Interviewer: The chemical problem comes first. The target is the ethanolamine utilization protein EutM from Myxococcia, a member of a family whose proteins tile into the shells of bacterial microcompartments. What does the site ask of a binder?

Designer: Two things at once. A helix offers a row of acidic and polar side chains with some greasy ones between them, and beside it run a loop and a strand that are mostly greasy and end in a histidine. A binder has to answer the negative charge without leaving the oily surface exposed to water.

Interviewer: Here are the sequences, numbered straight along each chain, with no antibody numbering scheme.
Target, EutM: MAEALGMIECMSFPAILEAADVMLKLATVQFISIEKTGGGCVTVLVSGELRAVKDAIELGVQAAEKVGEVLSLHVIDNAHPALFEHMKQSTSRL
Starting binder, a nanobody: QVQLQESGGGLVQAGGSLRLSCAASGSISSINIMGWYRQAPGKQRELVAHSYRNGATNYADSVKGRFTISRDNAKNTVYLQMNSLKPEDTAVYYCNALIKGASDIARRYWGQGTQVTVSS

A model of the two together, with the target as the first chain:
Amino acid sequence: MAEALGMIECMSFPAILEAADVMLKLATVQFISIEKTGGGCVTVLVSGELRAVKDAIELGVQAAEKVGEVLSLHVIDNAHPALFEHMKQSTSRL
Amino acid sequence: QVQLQESGGGLVQAGGSLRLSCAASGSISSINIMGWYRQAPGKQRELVAHSYRNGATNYADSVKGRFTISRDNAKNTVYLQMNSLKPEDTAVYYCNALIKGASDIARRYWGQGTQVTVSS
Repeated sequence: MAEALGMIECMSFPAILEAADVMLKLATVQFISIEKTGGGCVTVLVSGELRAVKDAIELGVQAAEKVGEVLSLHVIDNAHPALFEHMKQSTSRL
Repeated sequence: QVQLQESGGGLVQAGGSLRLSCAASGSISSINIMGWYRQAPGKQRELVAHSYRNGATNYADSVKGRFTISRDNAKNTVYLQMNSLKPEDTAVYYCNALIKGASDIARRYWGQGTQVTVSS
């Protein structure tokens, strides 16, 4: 099964936690990781079917914007399996 | 290249109305959040209103009941209907949007601003 990968980048960790919590509670997506992307920016990554990831991103952006500023978002349809393997390895080191 | 252009600002008497428009142009594949911020001289820029793609809206307390945000996704345009204007509403109003342009990454863009002046 091909999966989509969804990403939200924020200026603050509290904003990203709010986005992640809402996405996982209200959309059928799997949590992958939260990454510090430099300059104080933080990104949450989720996966699932394309429609579910798109829905999650919309809900997560709304949630994050109540707490902080969303800088960017991205959705990759049919993400290459190697991307998921790499990111799963990264999260195991937290 | 993506650009946001505000229009509809101007001088209006207290109690009057204005409608601001902001059109997004360029290579646009989708727009998520569109909104309005304002900055009065000597003050910090503040949120006025957000419009989310799913139809939800959010307003600053100082404008609730007086201002209405709306959007026309077919025209990539957001509007701010400002009623019962007060001198305190005098500011430069900035359009803002989270836009996916030619790349698959959506990023935040700002307009150049439009002056709104409310006289007593």
How far can the outcomes be trusted?

Designer: They are computed, as are the structures; no experiment stands behind any statement about binding here. The starting design doesn't even have a modelled placement on the target that can be relied on, so its contacts can't be read.

Interviewer: The first mutation is p.Arg108Ser, in CDR3. What is at stake?

Designer: A long, positively charged side chain gives way to a short, neutral one. The old contacts are unknown, for want of a dependable pose. The mutation is predicted to be damaging, and the starting design stays the working design. The new model is no easier to read, but losing a positive charge near an acidic surface is a plausible cause.

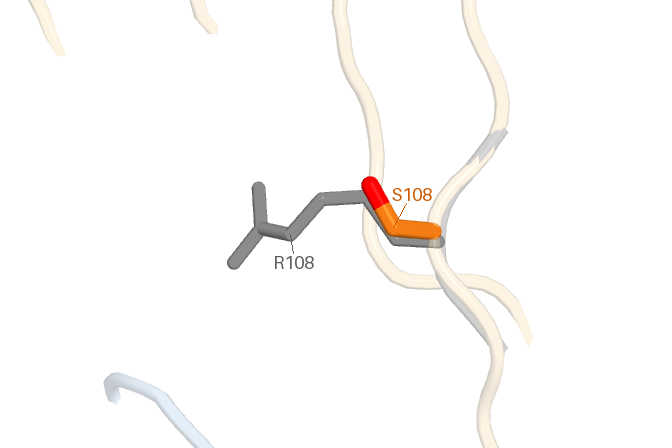
p.Arg108Ser, with the old side chain in gray and the new one in orange; no target residue is close enough to be drawn. Each close-up shows one of several predicted models, with close polar atoms joined by dashes; the discussion ignores those that don't recur across predictions.

Interviewer: Next is p.Asp104His, also in CDR3 and also on the starting design.

Designer: Asp104 is acidic, and its partners can't be read either. Histidine removes the negative charge and adds a ring. In silico the swap is tolerated, with no clear gain or loss, so it isn't carried forward. No trustworthy contacts appear, and the model offers no explanation.

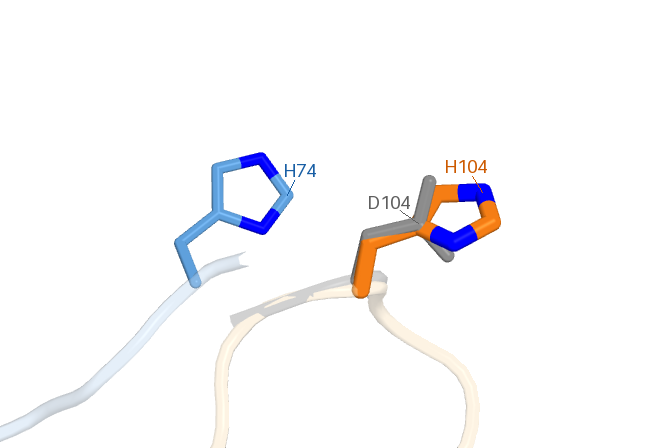
p.Asp104His, shown near His74 of the target.

Interviewer: Then p.Leu98Glu, at the start of CDR3.

Designer: This puts a negative charge where a greasy side chain was, again with no reliable contacts beforehand. The variant is predicted to bind more weakly, and leucine stays. The pose remains uncertain, but an acidic side chain suits neither an oily patch nor a surface rich in glutamates, which may be why.

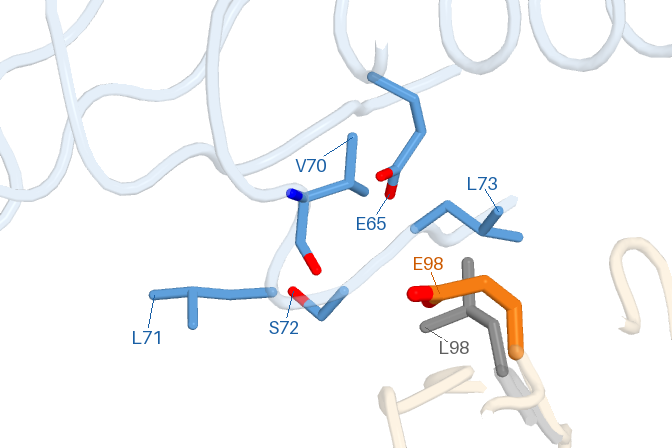
p.Leu98Glu, shown with Glu65, Val70, Leu71, Ser72 and Leu73 of the target.

Interviewer: Now CDR2, with p.Asn58Gln. It's the same amide on a longer arm.

Designer: Yes, one carbon longer, and Asn58 has no readable contact to start from. This design outperforms its parent in silico, so Gln58 joins the working design. In the new model Gln58 just reaches the target's Glu65. The extra length may help it get there, but so light a contact hardly accounts for the whole gain.

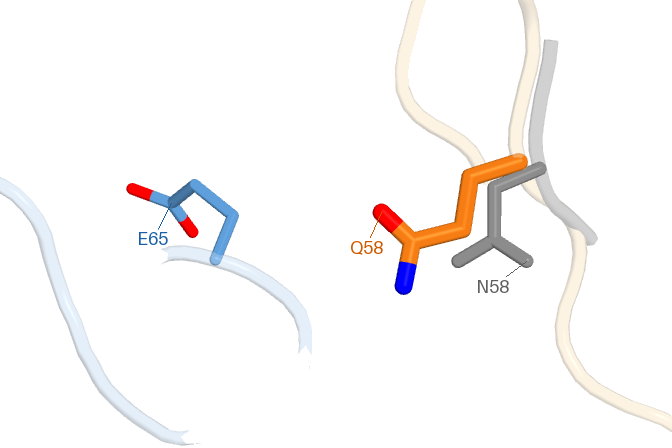
p.Asn58Gln, shown with Glu65 of the target.

Interviewer: On that new working design, p.Arg107Lys in CDR3. What does the arginine do?

Designer: Little: it grazes Leu71 and Ser72 on the target's strand. Lysine keeps the positive charge, and the change is predicted to be tolerated, neither better nor worse. Arginine stays. Lys107 still grazes Leu71 but no longer Ser72, a small difference at a contact that was slight already.

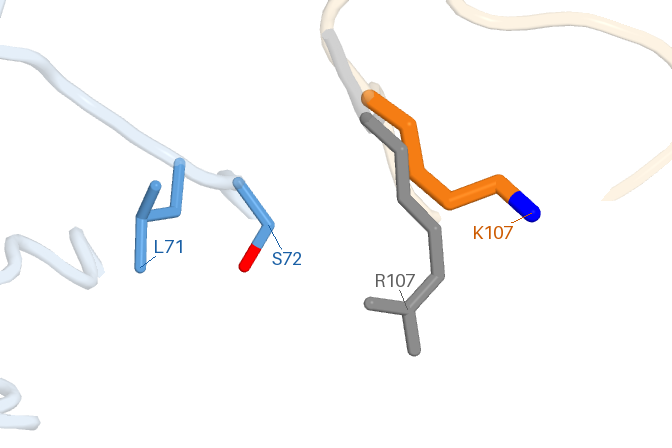
p.Arg107Lys, shown with Leu71 and Ser72 of the target.

Interviewer: And if the charge goes altogether, as in p.Arg107Thr?

Designer: The same faint contacts with Leu71 and Ser72 are at stake. Predicted binding is again about level, and the working design doesn't change. Thr107 touches the same two residues just as lightly, though the binder's Asn32, in CDR1, no longer rests on Leu73. With lysine and threonine both tolerated, charge at 107 seems to matter little.

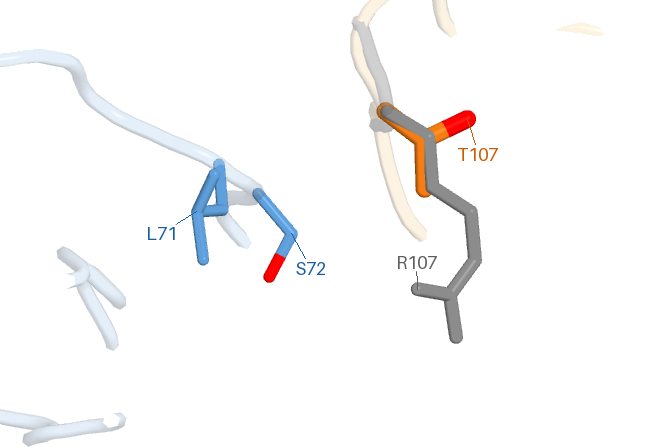
p.Arg107Thr, shown with Leu71 and Ser72 of the target.

Interviewer: Next, p.Ile105Leu, one greasy side chain for another.

Designer: Ile105 lies against the target's His74, at the end of the strand. Leucine is predicted to bind about as well, so isoleucine is kept. Leu105 covers His74 in the same way, while Asn32 again loses its hold on Leu73. The likely reason for the tie is that the two side chains are alike in size and greasiness.

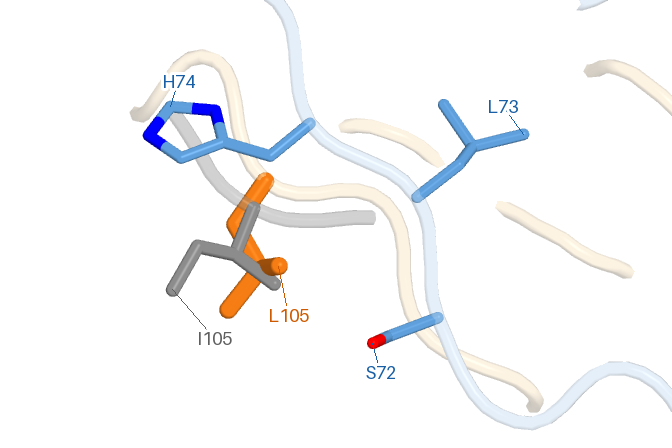
p.Ile105Leu, shown with Ser72, Leu73 and His74 of the target.

Interviewer: Back to CDR2, with p.Arg53Gly.

Designer: Arg53 forms a salt bridge with Glu58 on the target's helix and lies along it as well. Glycine has no side chain to do either. The design is predicted to bind worse, and Arg53 stays. All that remains is a faint brush with Glu58, so the missing charge pairing is the probable cause.

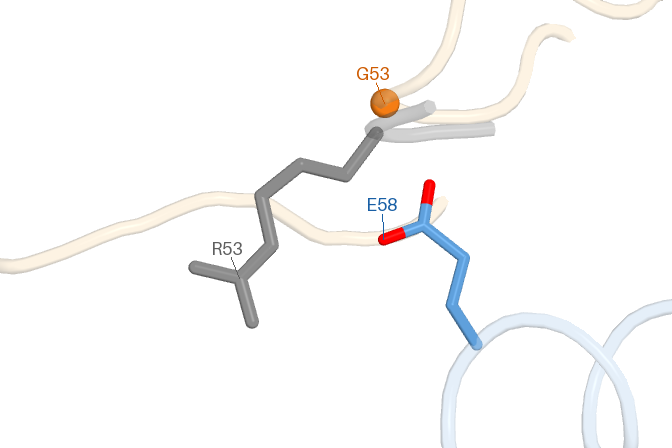
p.Arg53Gly, shown with Glu58 of the target.

Interviewer: Position 104 comes up again, this time as p.Asp104Leu.

Designer: With a pose to read, Asp104 is seen to hydrogen-bond to His74 through its backbone and to rest against it too. Leucine swaps the charge for grease. The result is predicted to be neutral, and aspartate remains. Both contacts with His74 persist, though Asn32 lets go of Leu73. A backbone hydrogen bond doesn't depend directly on the side chain, which fits the small effect.

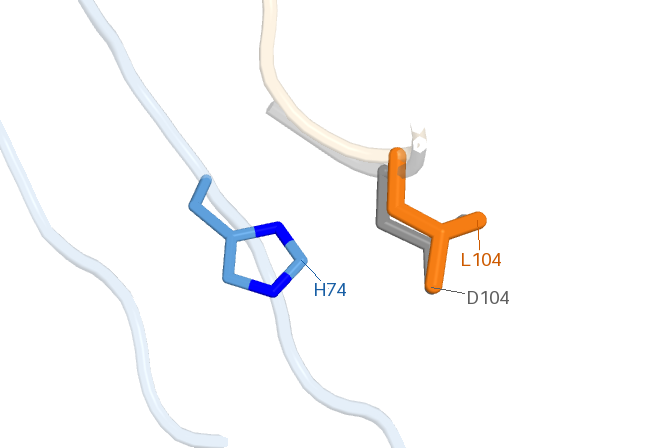
p.Asp104Leu, shown with His74 of the target.

Interviewer: What about a polar side chain at the neighbouring position, p.Ile105Asn?

Designer: Here the contact between Ile105 and His74 is put at risk. The outcome is a large predicted loss, and isoleucine stays. Asn105 has no contact that can be trusted. Leucine is tolerated here and asparagine is not, so the position probably needs a greasy side chain.

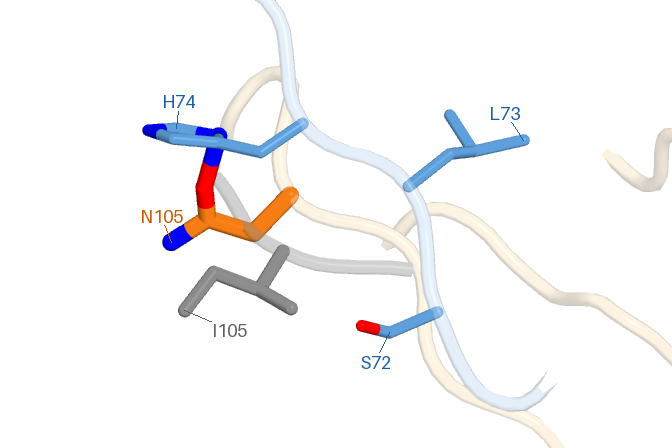
p.Ile105Asn, shown with Ser72, Leu73 and His74 of the target.

Interviewer: Now p.Tyr52Leu, in CDR2. It loses the ring but stays greasy.

Designer: Tyr52 lies across Gln62 and Glu65 on the target's helix. Leucine in its place underperforms in silico, so the tyrosine is kept. The model no longer gives position 52 a dependable contact. Leucine is smaller and has neither ring nor hydroxyl, so it may cover those two polar side chains less well.

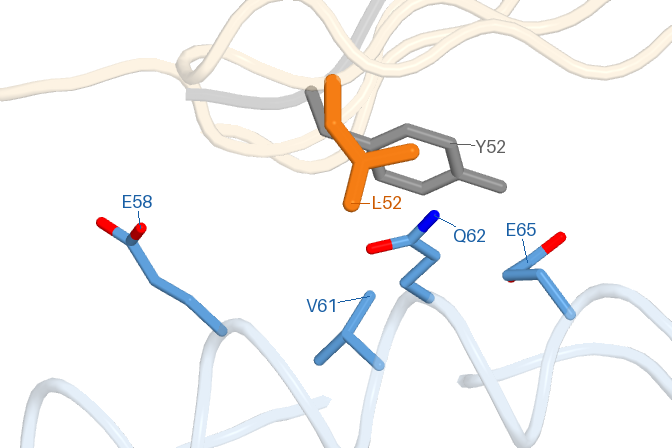
p.Tyr52Leu, shown with Glu58, Val61, Gln62 and Glu65 of the target.

Interviewer: Next door, p.Arg53Tyr puts in an aromatic ring where glycine left a gap.

Designer: The salt bridge to Glu58 is again what's at stake. Tyrosine is bulky, but it carries no positive charge. This design, too, is predicted to bind more weakly, and Arg53 holds its place. Tyr53 makes no contact that can be relied on. As neither glycine nor tyrosine can replace arginine, charge looks more important here than bulk.

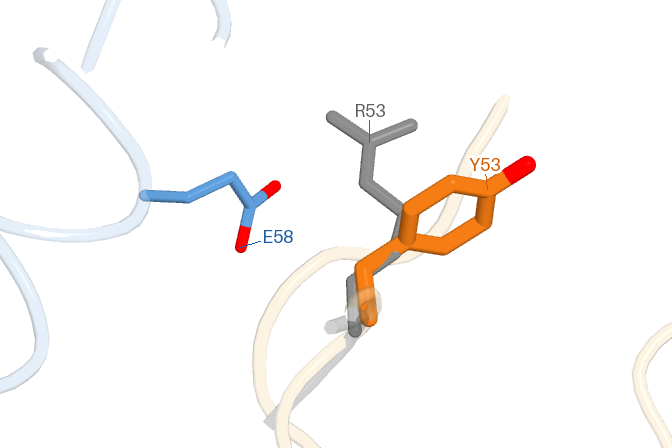
p.Arg53Tyr, shown with Glu58 of the target.

Interviewer: And p.Tyr52Asp?

Designer: It trades the ring over Gln62 and Glu65 for a short acidic side chain. The mutation is predicted to be damaging, and Tyr52 stays. Asp52 has no reliable contact. It is small, and its negative charge would sit near Glu65, so repulsion is a reasonable guess.

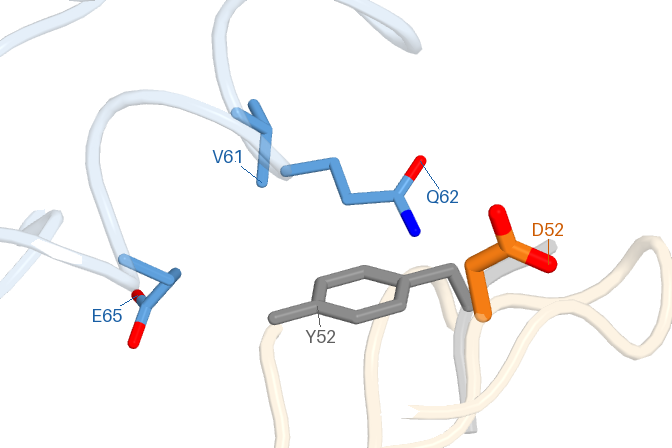
p.Tyr52Asp, shown with Val61, Gln62 and Glu65 of the target.

Interviewer: Position 104 once more, with p.Asp104Pro.

Designer: Asp104 still has its backbone hydrogen bond to His74 and its contact with that ring. Proline is predicted to be advantageous, so it enters the working design beside Gln58. Yet Pro104 shows the same two contacts as the aspartate, so they don't explain the gain. Proline's stiffness might steady the loop, but the model doesn't show that.

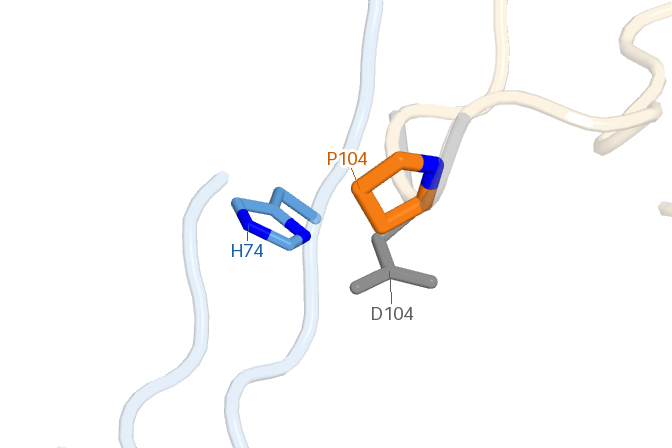
p.Asp104Pro, shown with His74 of the target.

Interviewer: Then CDR1, with p.Ser30Lys, a positive charge facing an acidic helix.

Designer: Ser30 has no steady contact with the target, so on paper there is little to lose. Even so, the variant is predicted to bind worse, and serine stays. Lys30 only skims Glu58, while Arg53 no longer lies along that same glutamate. The two positive side chains may be competing for one partner.

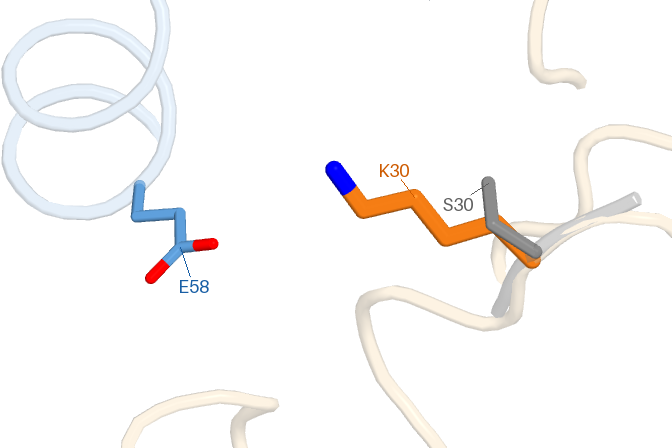
p.Ser30Lys, shown with Glu58 of the target.

Interviewer: Also in CDR1, p.Asn32Tyr.

Designer: Asn32 rests on Leu73, a contact that several earlier variants lose. Tyrosine is much larger and aromatic. The change brings a large predicted gain, and Tyr32 joins the working design. It lies against both Glu58 and Leu73, although Leu98 gives up its own contact with Leu73. The bigger side chain probably pays off by covering helix and strand together.

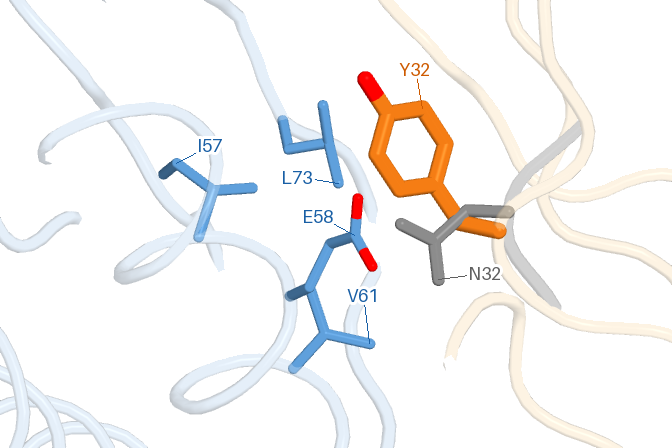
p.Asn32Tyr, shown with Ile57, Glu58, Val61 and Leu73 of the target.

Interviewer: Which design comes out on top overall?

Designer: This last one, with p.Asn32Tyr + p.Asn58Gln + p.Asp104Pro. It is predicted to bind far better than the starting design, and its modelled pose is now a confident one.
Final binder: QVQLQESGGGLVQAGGSLRLSCAASGSISSIYIMGWYRQAPGKQRELVAHSYRNGATQYADSVKGRFTISRDNAKNTVYLQMNSLKPEDTAVYYCNALIKGASPIARRYWGQGTQVTVSS

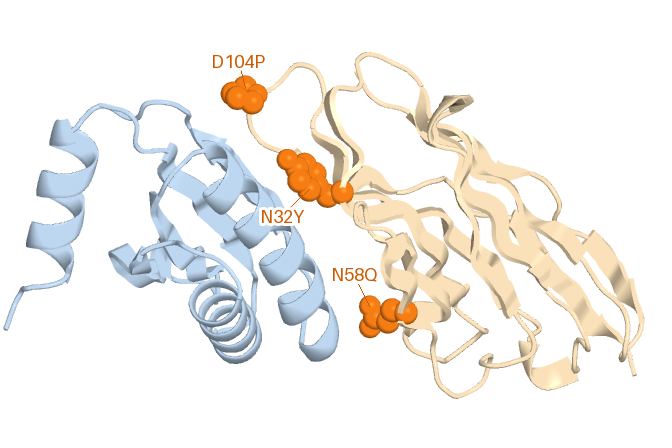
The whole final complex, with the target in pale blue, the binder in pale orange, and the side chains that differ from the start as orange spheres.

Interviewer: So what does this target want from a binder?

Designer: On the helix, the predictions favor arginine at 53 to pair with Glu58, and tyrosine at 52 over Gln62 and Glu65. Leucine or aspartate at 52 costs predicted binding, as does glycine or tyrosine at 53. A large aromatic at 32 can bridge Glu58 and Leu73. Glutamine at 58 is favored over asparagine, for reasons that are only partly visible.

Interviewer: And on the loop and strand?

Designer: Position 105 needs a greasy side chain against His74: isoleucine or leucine, not asparagine. Position 104 accepts several side chains and does best with proline. Leucine suits 98, where it meets Val70 in the final model and glutamate is disfavored. Arg108 forms salt bridges there with Glu65 and Glu69, which fits the loss seen with serine, though both 98 and 108 were tested before the pose was readable. Position 107 is forgiving.

Interviewer: What should be avoided?

Designer: Acidic side chains facing the glutamates, polar ones against His74, and an extra positive charge at 30, where lysine may disturb Arg53. Positive charge helps where it finds its own partner, not simply wherever the surface is acidic.